Q: What is the target, and where does the binder sit on it?

Target sequence: MKIAVTKAPPEARREKPANGEKLGFGNRFSDHMFIMDYARGEWRAPRIVPYGPLSLPPSSMVLHYGQEIFEGLKAYYAGDGSVCLFRPEKNAERMNRSAARMCMPGIPPADHVRAIRELVSLDREWIPREQGASLYIRPTMIGTEAGLGVRPSAEYIFFIITGPVGAYYARGFDPVRILVEEQYVRAARGGVGEAKTGGNYAASLLAAKNAREKGFDQVLWLDAAGHRYVEEVGTMNIFFVLRGELVTPPLSGSILPGVTRDTVLTLAREWKIPVAERPVDIEEVLKGAGDGTLTEAFGSGTAAVISPVGAFSFRGKEVAVNGGKAGDLAVRLFREITGIQYGEKKDRHGWIHRVE

Starting binder: SEFSDFTDDEKELVDRMEILYFLALALKNGKKLTDEELAEIQKEAYQEVFGPDADLDDLIDFLRRFAKIYPGFDAESVIAALKS

Co-folded model of the target and the binder:
Amino acid sequence: MKIAVTKAPPEARREKPANGEKLGFGNRFSDHMFIMDYARGEWRAPRIVPYGPLSLPPSSMVLHYGQEIFEGLKAYYAGDGSVCLFRPEKNAERMNRSAARMCMPGIPPADHVRAIRELVSLDREWIPREQGASLYIRPTMIGTEAGLGVRPSAEYIFFIITGPVGAYYARGFDPVRILVEEQYVRAARGGVGEAKTGGNYAASLLAAKNAREKGFDQVLWLDAAGHRYVEEVGTMNIFFVLRGELVTPPLSGSILPGVTRDTVLTLAREWKIPVAERPVDIEEVLKGAGDGTLTEAFGSGTAAVISPVGAFSFRGKEVAVNGGKAGDLAVRLFREITGIQYGEKKDRHGWIHRVE
Amino acid sequence: SEFSDFTDDEKELVDRMEILYFLALALKNGKKLTDEELAEIQKEAYQEVFGPDADLDDLIDFLRRFAKIYPGFDAESVIAALKS
Repeated sequence: MKIAVTKAPPEARREKPANGEKLGFGNRFSDHMFIMDYARGEWRAPRIVPYGPLSLPPSSMVLHYGQEIFEGLKAYYAGDGSVCLFRPEKNAERMNRSAARMCMPGIPPADHVRAIRELVSLDREWIPREQGASLYIRPTMIGTEAGLGVRPSAEYIFFIITGPVGAYYARGFDPVRILVEEQYVRAARGGVGEAKTGGNYAASLLAAKNAREKGFDQVLWLDAAGHRYVEEVGTMNIFFVLRGELVTPPLSGSILPGVTRDTVLTLAREWKIPVAERPVDIEEVLKGAGDGTLTEAFGSGTAAVISPVGAFSFRGKEVAVNGGKAGDLAVRLFREITGIQYGEKKDRHGWIHRVE
Repeated sequence: SEFSDFTDDEKELVDRMEILYFLALALKNGKKLTDEELAEIQKEAYQEVFGPDADLDDLIDFLRRFAKIYPGFDAESVIAALKS
């Protein structure tokens, strides 16, 4: 794949964050974006252009039926001055699985990763230098055929945007308070829970809003069939340490297959920690928190890496996990993964892909 | 942060003690380990990196700083065992 590059002229350049400016998440965007178009059965015109609006007719099918998928990963400024990506081929492969579920075209993973590498290389000065900060990368594909019929689009746009993001934790590992959701579900078997599609995130907004109004940080999702088995926490995979075993729900079609989830499992097995991918009953979690057999719970995802859980609230009753503190395994995982991402720890698995 | 409290020379020892600490936790969940057994494992790791004649006060200081990373590590029980 040969990418045509049009650099932003001075009048199109965007203002970089000031030194010491507090960075948030997802509200600041870099100078350039990658785009390519799908039409007549093939991908066309791969290009990097100045960041700017997309021009779509109001009849574009994504605006009506939500045929959209996306990815999320980061670029890191390592201590040796190099720019690194963490397991970017996994995001590219996962986007193709999301595409298949949503009747959208695939992209060869090597081409997807090449587009990321060239875009990040061009905008490398946008990568924050502060520890914990990074350049967020958002690949997105939308169905753009003009029409109101309910069918798979014949035309698509794939684009990648980037933007600097701050450290997820302002004061380190602040454990979160979790509301166990009793009414709404994230996904059902036979639905789209295994796809990273915008509709799942839009559907989660009411439960998340209600939880925040009650003073909770995130929602724990249970299965659609019986509201009994744990699935995810917020937008992350979830792990439990029960009687010394690291446990996470299996990838059964209703759970997004997280890259960080896979990373955690790989490290835990390497460290000889017993691991089980099995159904987890919410009653087992709550009982374990109460009697001390649950020693840790934590979410995993690109933004937080590891998000320790300090408490669960279910049916109006709140139970602490590890006295409301981050567990030692969560700390170890966070140190190891972020250490690899920033080039501070040895990359024994070849997870780091350098960008010139 | 507590991760930055260690010199470059000490970071290798931190990594080795992490391995031994988490192995000890795994064994504890399958078999009981006494505080003295845990203390000996940590002492051996420290002696291997810093030499068998490492100063006791330096070892105690290191164990207390290590416990800041992993609060579940009971440094004071280990220290008590070392002083006995």

A: The target is a bacterial branched-chain-amino-acid aminotransferase. Its site centres on a helix bearing Asp328, Leu329, Val331, Arg332 and Arg335, with Lys345 in a loop. The minibinder has 84 residues, so higher numbers always belong to the target. All structures and binding outcomes here are computer predictions, not measurements.

Q: What does the binder mutation Asp15Gln do?

A: It ranks worse than the start. Asp15, in binder helix 1, forms a salt bridge with target Lys345, whereas the variant has no reliable pose. Neutral glutamine probably cannot replace that charge pairing. The start remains the working design.

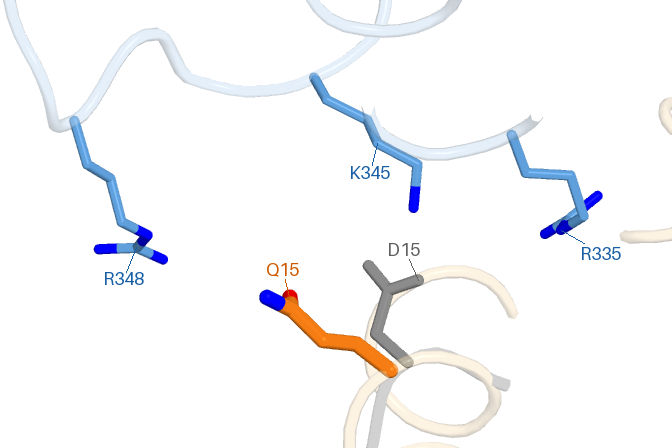
Asp15Gln near target Arg335, Lys345 and Arg348, with the old side chain gray, the new one orange and target residues blue. These views use one predicted model apiece and draw its polar contacts as dashes; some don't hold up in repeat predictions, and the text doesn't count them.

Q: And Gly72Asn?

A: Predicted affinity is lower, so glycine stays. This loop residue hydrogen-bonds through its backbone to target Asp328, and the asparagine's placement is uncertain. Glycine's flexibility may let the loop bend to make that bond.

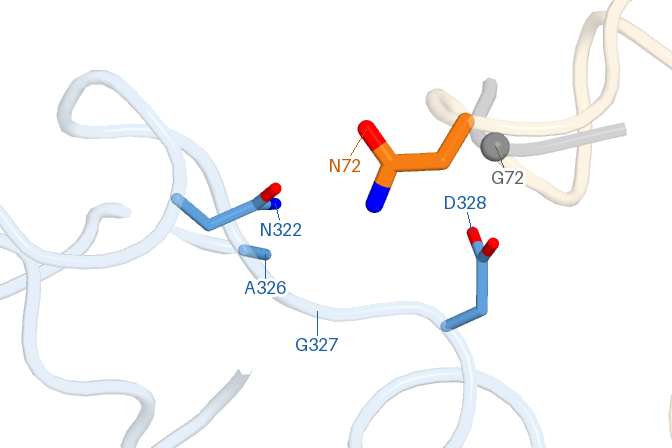
Gly72Asn beside target Asn322, Ala326, Gly327 and Asp328.

Q: How does Phe22Asn with Asn29Asp fare?

A: The pair ranks far worse, with no dependable pose. In helix 1, Phe22 rests against target Asp328, Leu329 and Arg332, while Asn29 only grazes Gly244. Losing the ring seems the likelier cause, though this trial cannot separate the two.

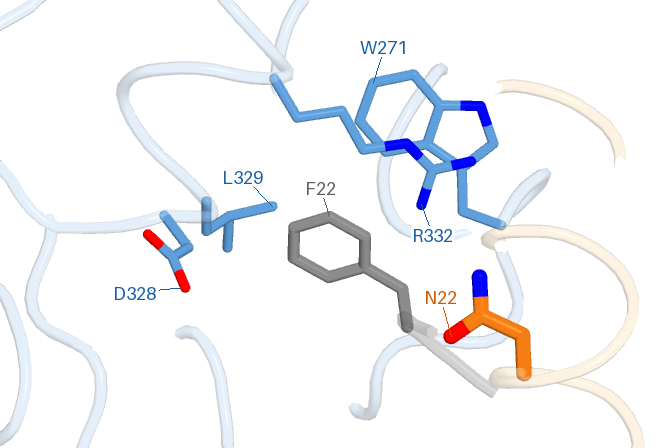
Phe22Asn laid onto the earlier pose, among target Trp271, Asp328, Leu329 and Arg332.

Q: What about Ser1Gly with Ile69Asp?

A: Predicted affinity is far lower. Ser1, in a loop, has no lasting target contact, and Ile69, in helix 3, brushes Val331 and Arg335. The new contacts are uncertain. A charge beside nonpolar Val331 could be costly, but neither mutation is tested alone.

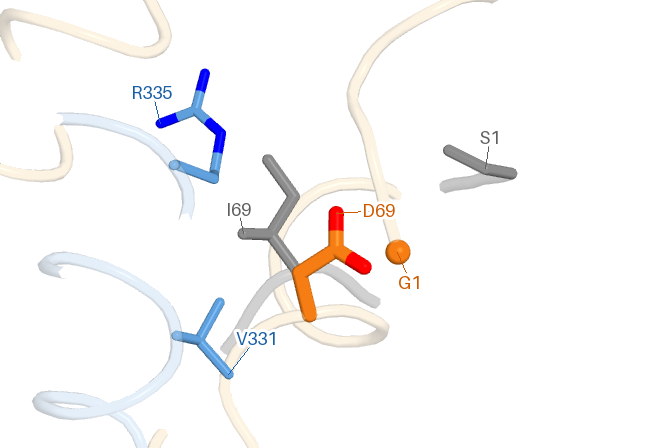
The Ile69Asp and Ser1Gly variant laid onto the earlier pose, with target Val331 and Arg335.

Q: What happens with Ile19Asp?

A: It ranks better and becomes the working design. Ile19, in helix 1, scarcely reaches target Arg332, but aspartate forms a salt bridge with it, a plausible source of the gain. Binder Ile69 also now settles against Arg335.

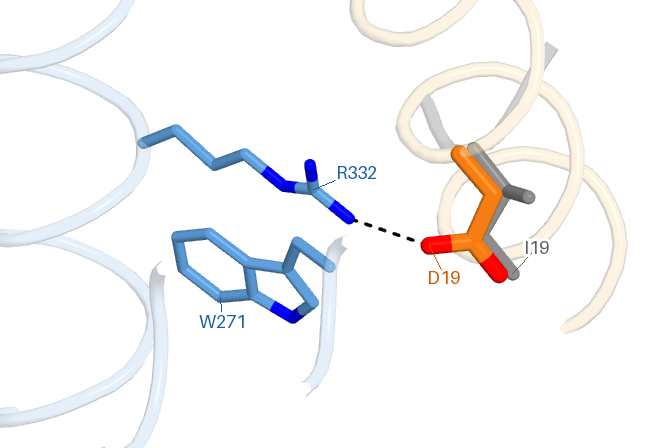
Ile19Asp with target Trp271 and Arg332.

Q: And Phe3Gln together with Ile69Tyr?

A: That variant ranks far worse and is dropped. Phe3, in a loop, and Ile69 both lie against target Arg335, and neither replacement can be placed reliably. Glutamine may lose the ring's packing, or tyrosine may crowd the arginine, or both.

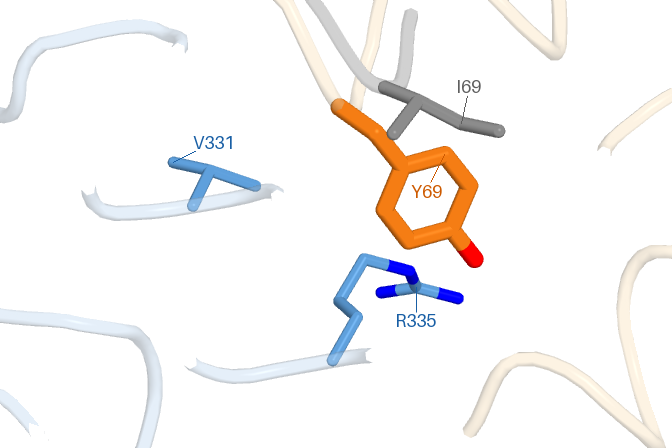
Ile69Tyr beside target Val331 and Arg335.

Q: What does Glu18Tyr do?

A: It leaves predicted affinity far lower, so glutamate stays. From helix 1, Glu18 leans on target Arg332 and forms a salt bridge with Arg335. Tyrosine yields no convincing pose, and a bulky neutral ring probably suits these arginines less than an acid does.

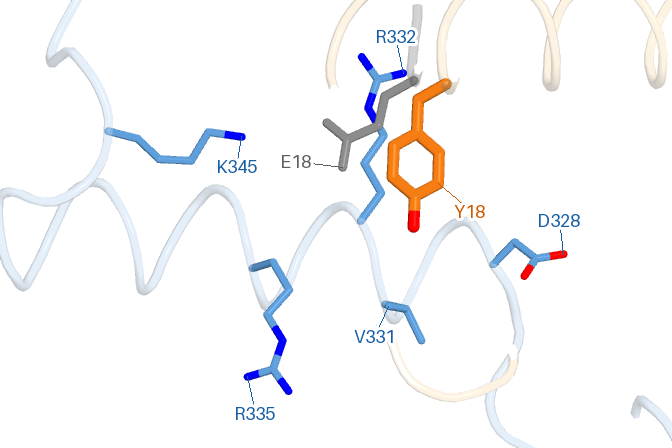
Glu18Tyr among target Asp328, Val331, Arg332, Arg335 and Lys345.

Q: How about Leu23Pro?

A: It ranks far better and is carried forward. Leu23, in helix 1, has no stable target contact, and proline only skims Trp271 and Lys272, too little to explain the gain. Elsewhere, binder Glu18 adds a salt bridge to Arg332 and Ala26 comes to rest on Gly244. Proline often bends or breaks a helix, so it may reposition these neighbours.

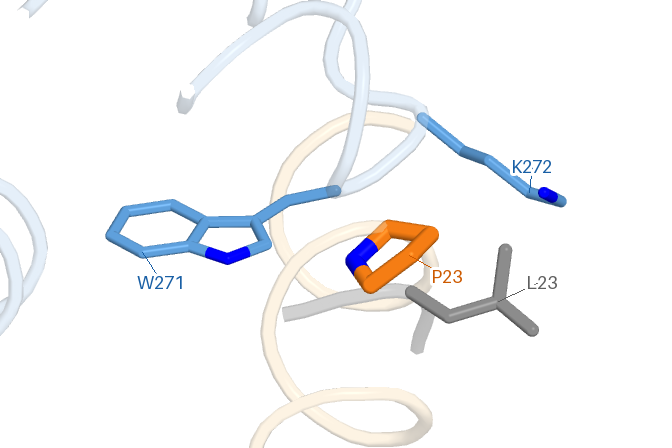
Leu23Pro near target Trp271 and Lys272.

Q: Does Lys31His change anything?

A: The ranking is about the same, and lysine stays. Either side chain at this helix 1 position only brushes target Arg243, which suggests a peripheral role.

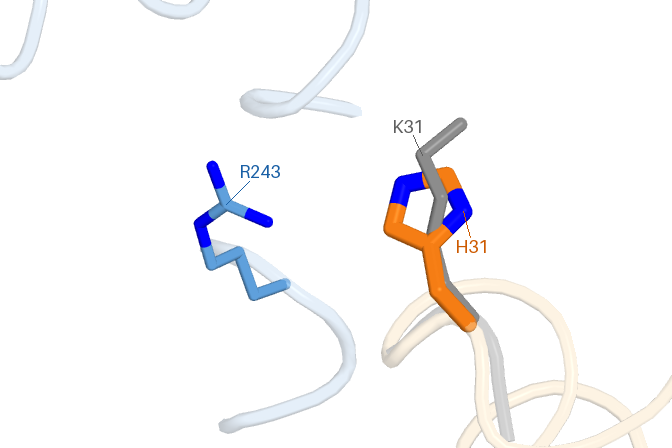
Lys31His beside target Arg243.

Q: And Glu2Lys?

A: Predicted affinity is essentially unchanged, so it is not kept. Glu2, in a loop, grazes target Arg335, and lysine makes no persistent contact. The original touch seems too slight for charge reversal to matter.

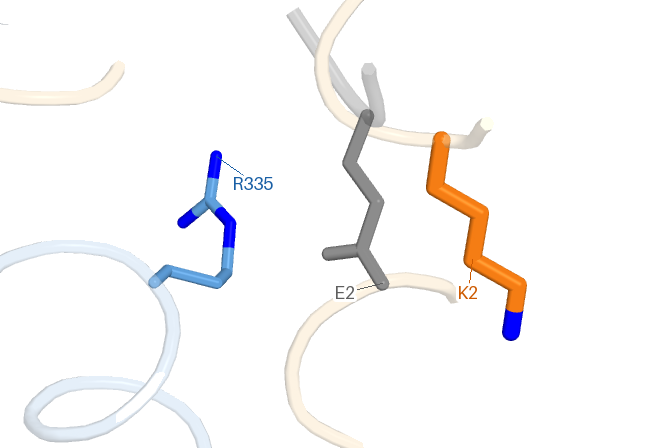
Glu2Lys with target Arg335.

Q: What comes of Phe22Arg?

A: It ranks far worse. Phe22 now nestles against target Ile273 as well as Asp328, Leu329 and Arg332, while the arginine variant has no trustworthy pose. This single mutation suggests that the partly nonpolar patch prefers a hydrophobic ring, and Arg332 may also repel the new charge.

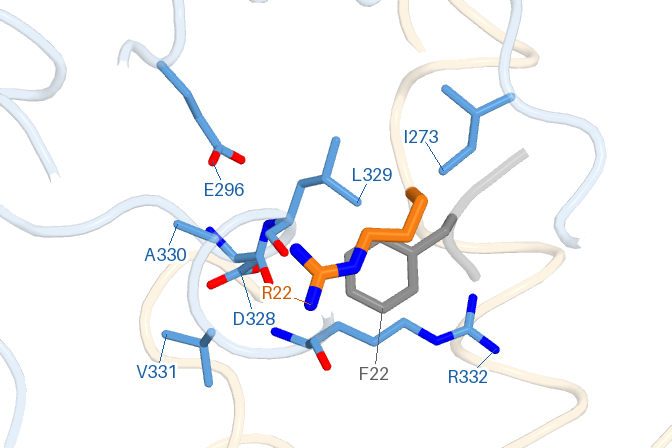
Phe22Arg laid onto the earlier pose, with target residues including Ile273, Asp328, Leu329 and Arg332.

Q: What about Glu2Asp with Gly30Asn?

A: Predicted affinity is higher, and both join the working design. Asp2 loses the faint contact with target Arg335, and Asn30, in helix 1, skims Arg243 and Gly244 just as glycine does. The contacts do not explain the gain, and neither mutation can take sole credit.

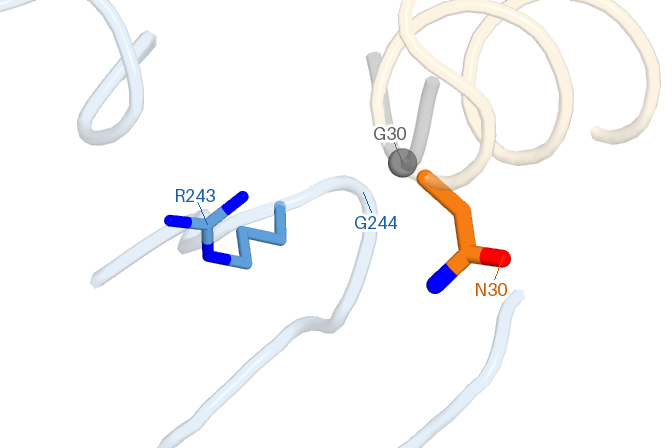
Gly30Asn near target Arg243 and Gly244.

Q: How does Glu18Tyr fare in this working design?

A: Again it ranks far worse, with no reliable pose. Here Glu18 forms salt bridges with target Arg332 and Arg335, and also meets Arg332 through packing and a backbone hydrogen bond. Losing the charge pairing is again a likely cause.

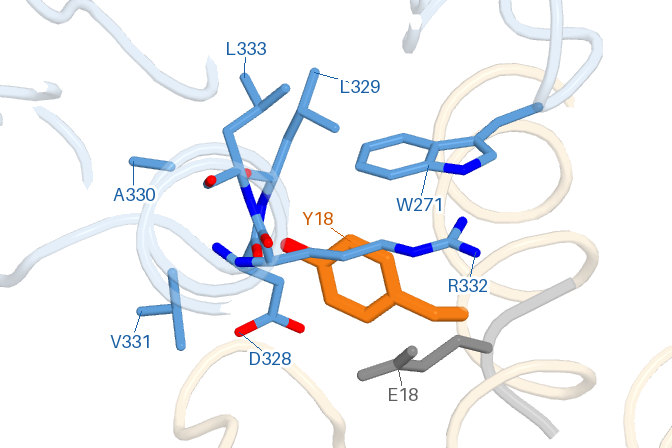
Glu18Tyr laid onto the earlier pose, with target residues including Trp271, Asp328, Val331 and Arg332.

Q: And Asp19Ile with Phe22Ser?

A: Predicted affinity is far lower, and the pose is uncertain. The pair removes both Asp19's charge, which pairs with target Arg332, and the ring covering Ile273, Asp328, Leu329 and Arg332. Earlier single mutations suggest that both losses matter, though their shares are unknown.

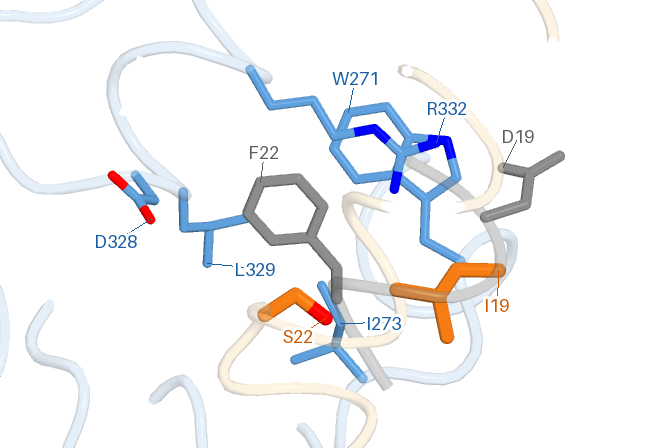
Phe22Ser and Asp19Ile laid onto the earlier pose, with target Trp271, Ile273, Asp328, Leu329 and Arg332.

Q: What does Glu18Asp with Asn29Glu give?

A: It ranks worse, so the working design stands. Asp18 keeps glutamate's contacts with target Arg332 and Arg335. Asn29 lightly touches Arg243, Gly244 and Thr295, whereas Glu29 lies against Thr295, in a target strand, and hydrogen-bonds to it. These contacts do not account for the drop, and either mutation could be responsible.

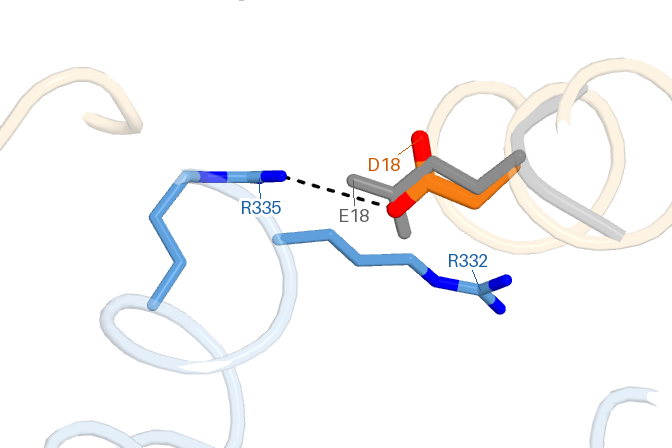
Glu18Asp with target Arg332 and Arg335.

Q: Which design ranks best overall?

A: The one carrying Glu2Asp, Ile19Asp, Leu23Pro and Gly30Asn. It ranks far better than the start, and its interface is predicted with confidence.

Its sequence: SDFSDFTDDEKELVDRMEDLYFPALALKNNKKLTDEELAEIQKEAYQEVFGPDADLDDLIDFLRRFAKIYPGFDAESVIAALKS

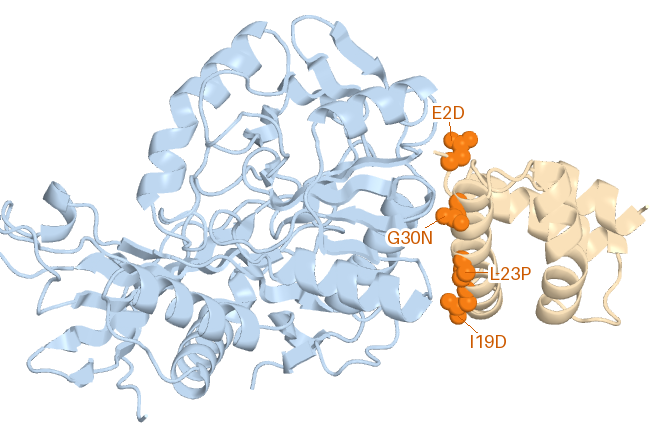
The whole final complex, with the target pale blue, the binder pale orange and side chains that differ from the start as orange spheres.

Q: What does this target want from a binder?

A: The predictions favor acids facing the target's positive charges: Asp15 for Lys345, Glu18 for Arg332 and Arg335, and Asp19 for Arg332. Beside them they favor a hydrophobic ring, Phe22, against Ile273 and Leu329. They also favor proline at binder position 23, perhaps for helix shape, glycine at 72, and Asp2 with Asn30 as a pair.

Around this core, binder Phe3 and Ile69 offer nonpolar surfaces to Arg335. Tyr21 and Tyr70 add packing and hydrogen bonds along the target helix, though no trial varies them.

The predictions argue against removing the charge at 15, 18 or 19, or putting a polar or charged residue at 22. Replacing Phe3 or Ile69, or shortening Glu18, also looks risky, although that evidence comes only from paired mutations.